Mutating a nanobody against ribonuclease VapC

Target, ribonuclease VapC from Pseudomonadota: MACLLDTDVLIHLRDGDTVIADKVAALDEAVLMSIVSRLELEGGVYREPAYAHVRRARLDAILAAVPTIAFDDEAAAAYGAIVASAGYSRRKLLDRMIAAQALVHRASLATTNGDDYGDVPGLRLLKW

Starting nanobody, numbered sequentially along its chain: EVQLVESGGGLVQAGGSLRLSCVASGITSRLTTMAWYRQPPGNERDWVATIIFKKPAYADSVKGRFTVSRDNAKNTLYLQMNSLEPEDTATYYCWDFNSDIWGQGTLVTVSS

Predicted structure:
Amino acid sequence: MACLLDTDVLIHLRDGDTVIADKVAALDEAVLMSIVSRLELEGGVYREPAYAHVRRARLDAILAAVPTIAFDDEAAAAYGAIVASAGYSRRKLLDRMIAAQALVHRASLATTNGDDYGDVPGLRLLKW
Amino acid sequence: EVQLVESGGGLVQAGGSLRLSCVASGITSRLTTMAWYRQPPGNERDWVATIIFKKPAYADSVKGRFTVSRDNAKNTLYLQMNSLEPEDTATYYCWDFNSDIWGQGTLVTVSS
Repeated sequence: MACLLDTDVLIHLRDGDTVIADKVAALDEAVLMSIVSRLELEGGVYREPAYAHVRRARLDAILAAVPTIAFDDEAAAAYGAIVASAGYSRRKLLDRMIAAQALVHRASLATTNGDDYGDVPGLRLLKW
Repeated sequence: EVQLVESGGGLVQAGGSLRLSCVASGITSRLTTMAWYRQPPGNERDWVATIIFKKPAYADSVKGRFTVSRDNAKNTLYLQMNSLEPEDTATYYCWDFNSDIWGQGTLVTVSS
């Protein structure tokens, strides 16, 4: 049993949102993050150079405690199955990659934007 | 305003143990993310251990020897250091994730 944190949840954690932090702390299952979410968070560190130091320190603290799962061949096949079911959409690429990883790992996906995942069959959502 | 004060450092023989404390003021009783770092003499500050989401995480160099814990009633972060080695000699700092505040540090010296 595992819970995969969506990118928006991780952004809330990076930014010190105590409500989201309390929800994550209440999880009994293993907590994971996607390499796709890490990619977005890494970019966010350097988006505003004046904040890079504090954002780097905060992201490093998250990375030390939350394992990052890779995007592998099995996840790519699961992504293809999502597209086959829901139709192609370039706009949804990153969300569907994360959803595919959740499906492969039999993990729930914790998110504040659950409506973005309504077209993914079999995905277990924790809507926060 | 958050303030952090470390204590518990000192001189210890290799193989010995110490417990460091970091007392936080200005932090509410809500869960916070805090970490221990250390700065060996003449070197950069290195990560040691973090408590985040009630879960500890450790640098490979201290895993199995060090234990981080927190007492929310006392607003205190602890670092239990066992099986100390001379390379553990450093000034140890605690850090608060949300406020980005560091303590003043406490010196640990491990003699061979």

Every structure and outcome here is a computed prediction, and nothing has been measured in a laboratory.

1. Would A57W be a step backward for this binder? Result: Yes, predicted binding worsens. The binder's A57, in CDR2, rests against target A64, and with tryptophan there the nanobody can no longer be placed with confidence. A spot where two alanines meet probably lacks room for an indole ring.

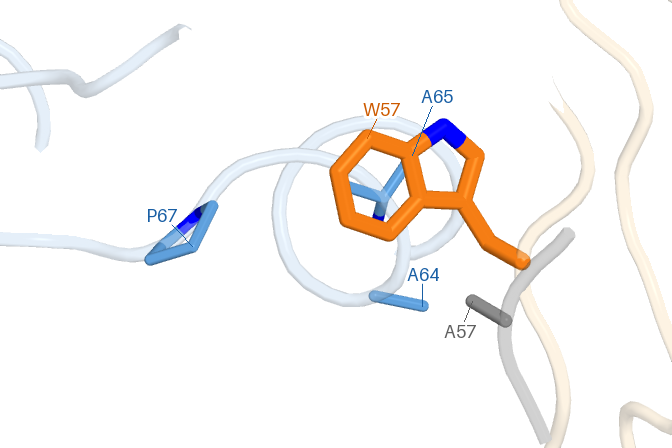
A57W beside target A64, A65 and P67, with the old side chain in gray, the new one in orange and target residues in blue. In every panel, a dashed line is a polar contact in that particular model; some don't hold up in repeat predictions, and the text doesn't count them.

2. What happens to binding in the F53L variant? Result: It is predicted to go down. F53 in CDR2 lies against a hydrophobic patch formed by target L13, V24 and V66, while the leucine variant has no reliable pose. Leucine is also nonpolar, so the ring's reach or flat face may be what matters.

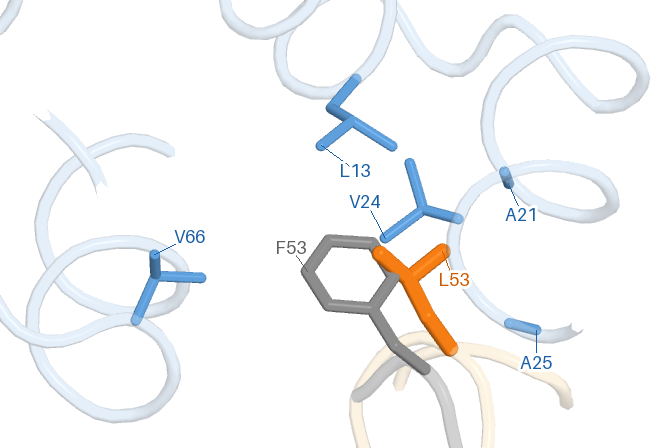
F53L with target L13, A21, V24, A25 and V66.

3. Does D100W reduce binding to the target? Result: Yes, it reduces modelled binding. D100 in CDR3 touches target V54. Tryptophan might seem a natural partner for valine, but it leaves the binding geometry uncertain, perhaps through added bulk or lost charge. The starting design remains the current lead.

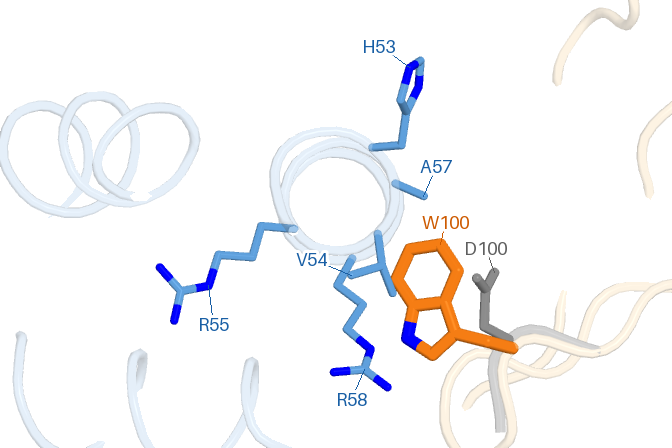
D100W laid onto the earlier design's pose, near target H53, V54, R55, A57 and R58.

4. Does N98L help, hurt, or make no difference? Result: It is predicted to help. Position 98 in CDR3 keeps its backbone hydrogen bond to target R58, and leucine adds packing against target G16, T18 and A21. The nonpolar side chain seems to cover these small residues better than asparagine does. This variant becomes the current lead.

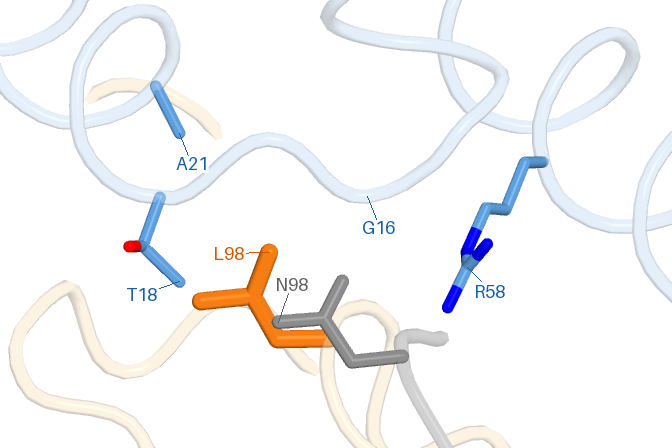
N98L among target G16, T18, A21 and R58.

5. Is the I52L variant expected to bind the target worse? Result: No, better, and the mutation is carried forward. In CDR2, isoleucine touches target I62 and A65, whereas leucine keeps only A65, and the binder's F53 also loses touch with target V66. These contacts do not explain the gain, though leucine's different branching may fit more comfortably.

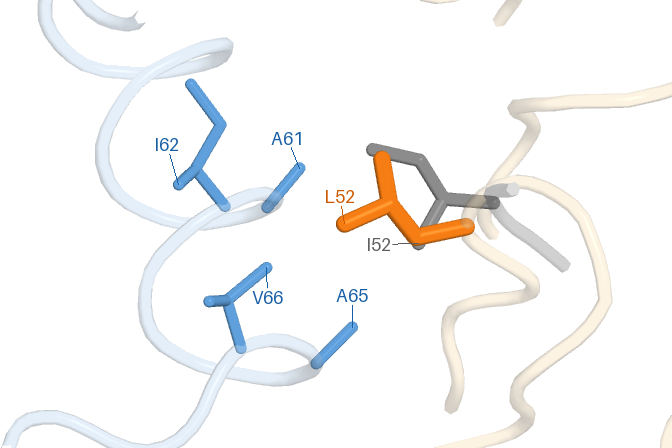
I52L beside target A61, I62, A65 and V66.

6. Does the F97Y variant gain or lose affinity for the target? Result: It loses a great deal of predicted affinity. F97 in CDR3 nestles among target L13, R58, A61 and I62, with a backbone hydrogen bond to R58. Tyrosine adds only a hydroxyl, yet no dependable pose emerges. This largely nonpolar pocket probably offers that group neither room nor a partner.

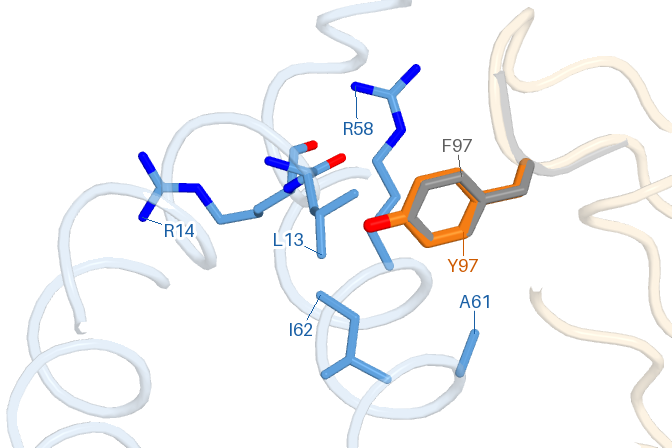
F97Y among target L13, R14, R58, A61 and I62.

7. Would L52V together with S99D be a step backward? Result: Yes, computed binding worsens sharply. In the current lead, L52 packs against target A65 and S99 in CDR3 only grazes target R58; the double mutant cannot be confidently placed. Valine shortens a hydrophobic side chain and aspartate introduces a charge, but their effects cannot be separated here.

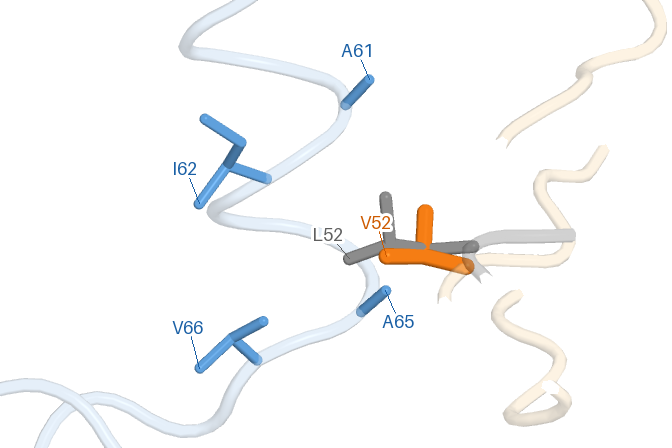
L52V beside target A61, I62, A65 and V66.

8. What happens to binding in the F97D variant? Result: It is predicted to fall steeply. Aspartate removes the ring that sits against target L13, R58, A61 and I62, and the pose becomes unreliable. Any attraction to R58 seems unable to repay the cost of losing that packing and putting a charge among nonpolar groups.

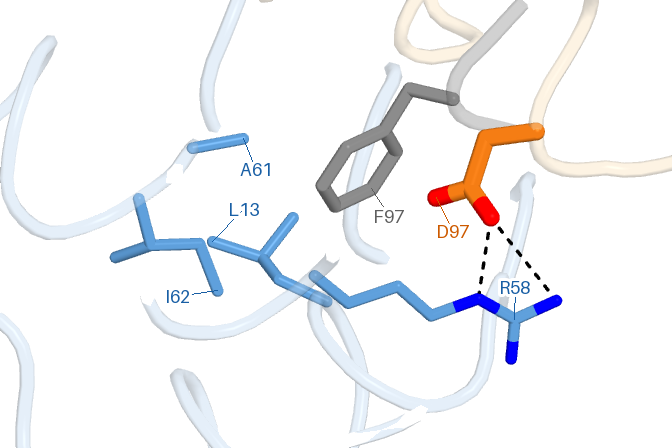
F97D among target L13, R58, A61 and I62.

9. Does W95F reduce binding to the target? Result: Yes, it greatly reduces predicted binding. W95 in CDR3 lies against target A57 and R58, and with phenylalanine the complex has no convincing arrangement. Being aromatic is apparently not enough, and this stretch of helix may need tryptophan's broader surface.

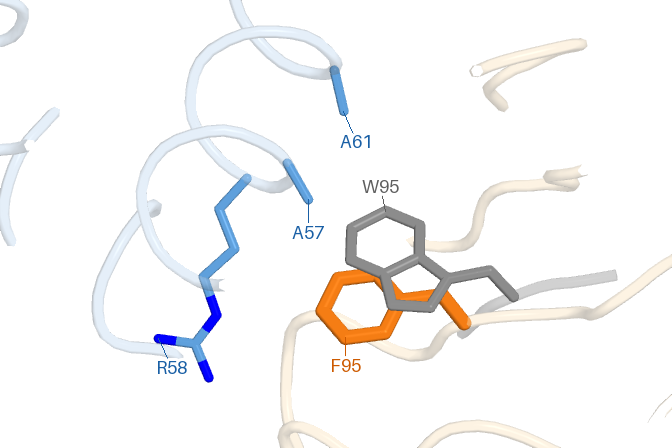
W95F next to target A57, R58 and A61.

10. How would you rate L52W: helpful, harmful, or neutral? Result: Very harmful to modelled binding. Leucine's contact with target A65 gives way to an uncertain pose. Since leucine outperforms both isoleucine and tryptophan, the site probably selects for size and shape as well as hydrophobicity.

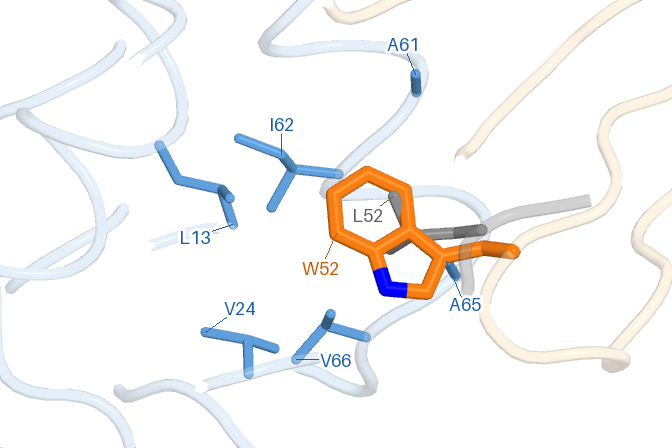
L52W with target L13, V24, A61, I62, A65 and V66.

11. Is the L98I variant going to bind the target worse? Result: No, it is predicted to bind about equally. Isoleucine loses contact with target A21 but keeps the packing against G16 and the backbone hydrogen bond to R58. Either branched hydrophobic residue seems to serve, and the current lead retains leucine.

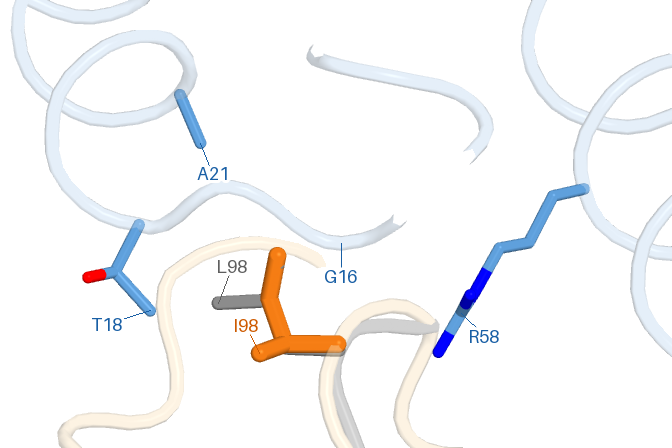
L98I among target G16, T18, A21 and R58.

12. Does the F53N variant gain or lose affinity? Result: It loses predicted affinity. In the current lead, F53 covers target L13, A21, V24 and A25, whereas asparagine merely brushes V24, A25, L27 and V31. Taken with F53L, this suggests that the patch prefers a large aromatic ring to a smaller side chain, polar or not.

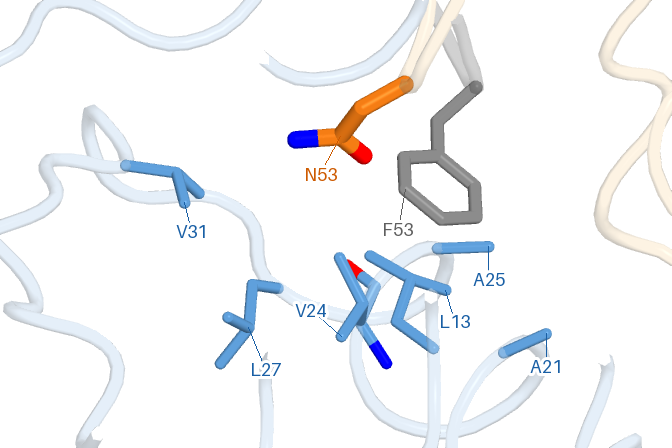
F53N with target L13, A21, V24, A25, L27 and V31.

13. Would T32Y be a step backward for this binder? Result: No, it is a large step forward in predicted binding. T32 in CDR1 has no consistent contact with the target. Tyrosine packs along target A21, D22 and A25 and hydrogen-bonds to D22, so it appears to suit a helix face that mixes alanines with an acid. Meanwhile, binder L52 gains target V66 and binder F53 loses target L13. This variant becomes the current lead.

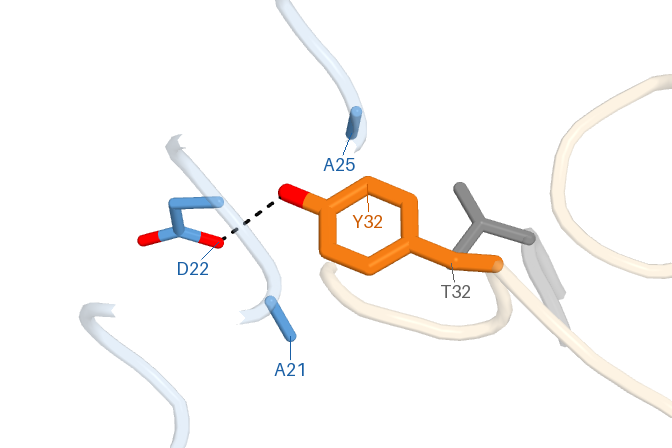
T32Y beside target A21, D22 and A25.

14. What happens to binding in the Y32K variant? Result: It is expected to drop a long way. Lysine forms a salt bridge with target D22 but gives up tyrosine's packing on A21, D22 and A25. Binder R30 also loses its packing on target T18 and D22, as does binder L52 on target V66. New contacts, from binder F53 to target V66 and from binder K54 to target A26 and D28 (the latter a salt bridge), do not compensate. The ring's coverage seems worth more than extra charge pairs.

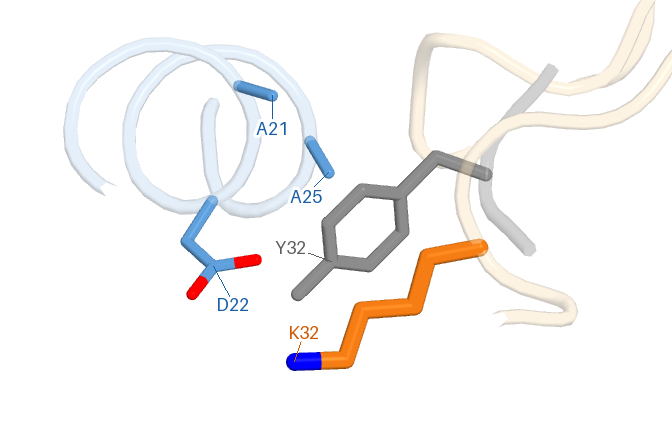
Y32K beside target A21, D22 and A25.

15. Does S99N reduce binding to the target? Result: Yes, computed binding falls sharply. Serine and asparagine both just skim target R58, so the local contact does not explain it. Elsewhere, binder F53 regains target L13, but binder R30, L52 and A57 lose packing on target D22, V66 and A65, respectively. The larger side chain may disturb CDR3 and shift how the nanobody sits.

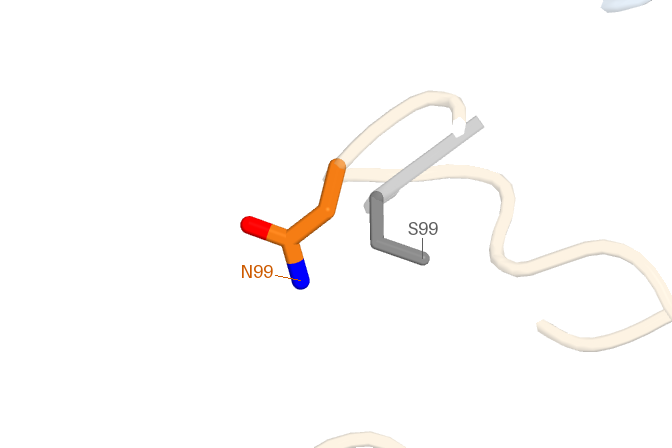
S99N, with no target residue near enough to be drawn.

16. Does R30Y help, hurt, or make no difference? Result: It hurts predicted binding badly. R30 in CDR1 lies against target T18 and D22 and forms a salt bridge with D22, while tyrosine makes no lasting contact. Binder Y32 also slips off target A21 and A25, and binder L52 off V66, although binder F53 picks up target L13. Arginine's length and charge probably help anchor CDR1.

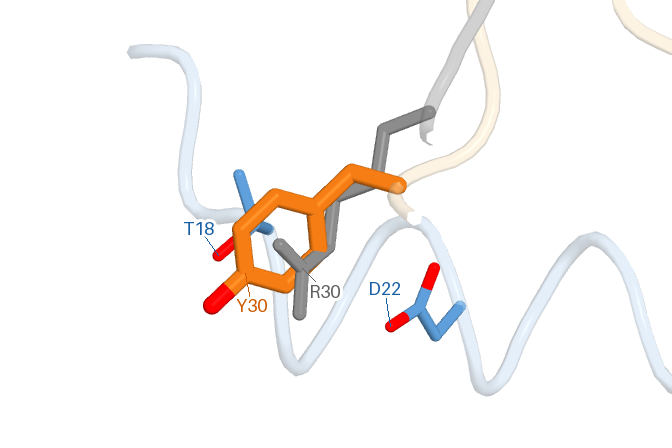
R30Y near target T18 and D22.

17. Is the variant with T28N and K55T going to bind the target worse? Result: No, it is predicted to bind better. Position 28 in CDR1 has no steady contact before or after. In CDR2, K55's hydrogen bond to the backbone of target A65 is replaced by threonine packing against that residue, and binder F53 regains target L13. A compact side chain may suit A65, but neither mutation is tested alone, so neither can take the credit. Both enter the current lead.

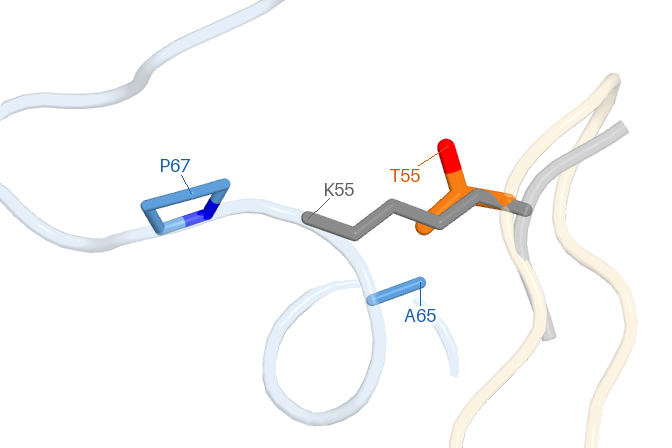
K55T beside target A65 and P67.

18. Does the P56E variant gain or lose affinity for the target? Result: It loses modelled affinity. Neither residue at this CDR2 position holds a contact with the target. Binder K54 gains a hydrogen bond to the backbone of target L27, while binder Y32 and A57 lose packing on target D22 and A65, respectively. Proline's rigidity may help keep the loop in shape, and the current lead retains it.

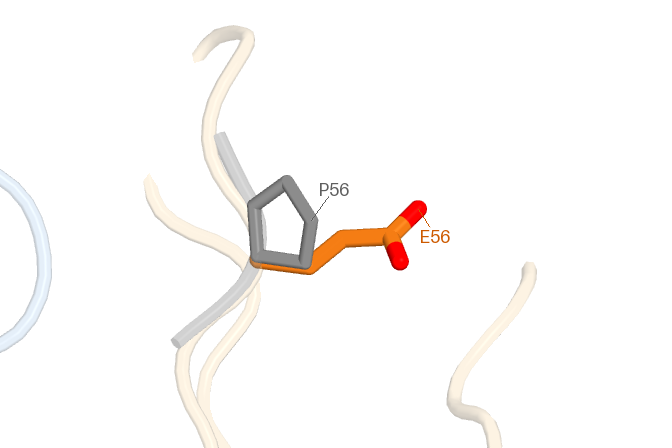
P56E, with no target residue near enough to be drawn.

The best design overall is variant 17, which carries T28N, T32Y, I52L, K55T and N98L. It is predicted to bind far better than the starting nanobody, and its interface is modelled with confidence.

Final sequence: EVQLVESGGGLVQAGGSLRLSCVASGINSRLYTMAWYRQPPGNERDWVATILFKTPAYADSVKGRFTVSRDNAKNTLYLQMNSLEPEDTATYYCWDFLSDIWGQGTLVTVSS

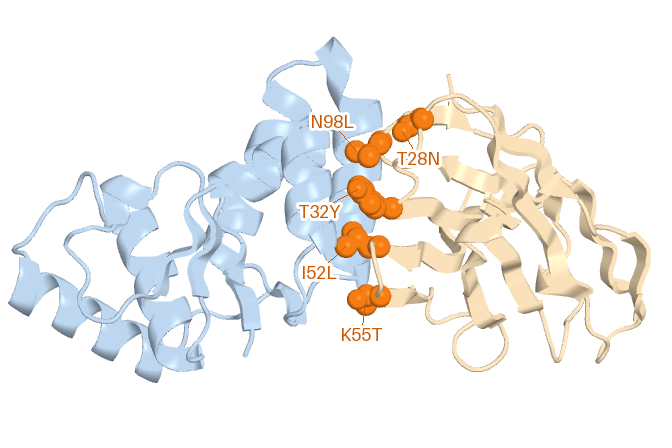
The whole final complex, with the target in pale blue, the binder in pale orange and the side chains that differ from the start as orange spheres.

What, then, does this target want from a binder? The predictions favor closely fitted hydrophobic side chains on its alanine-rich helices, with polar partners for its D22. The binder's aromatic residues carry much of the interface: F97 among target L13, R58, A61 and I62; W95 on target A57 and R58; F53 over target L13, A21, V24 and A25; and Y32 along target A21, D22 and A25. Target D22 is best served by a hydrogen bond from that tyrosine together with a salt bridge from binder R30.

Around these anchors, the predictions favor leucine at binder position 52, leucine or isoleucine at 98, and a small residue at 57, while N28 and T55 are supported only as a pair. They also favor keeping binder P56, S99 and D100, despite little or no direct contact. They argue against tryptophan's bulk at 52, 57 or 100, smaller side chains at 53 or 95, a hydroxyl or charge at 97, and trading the ring at 32 for a salt bridge.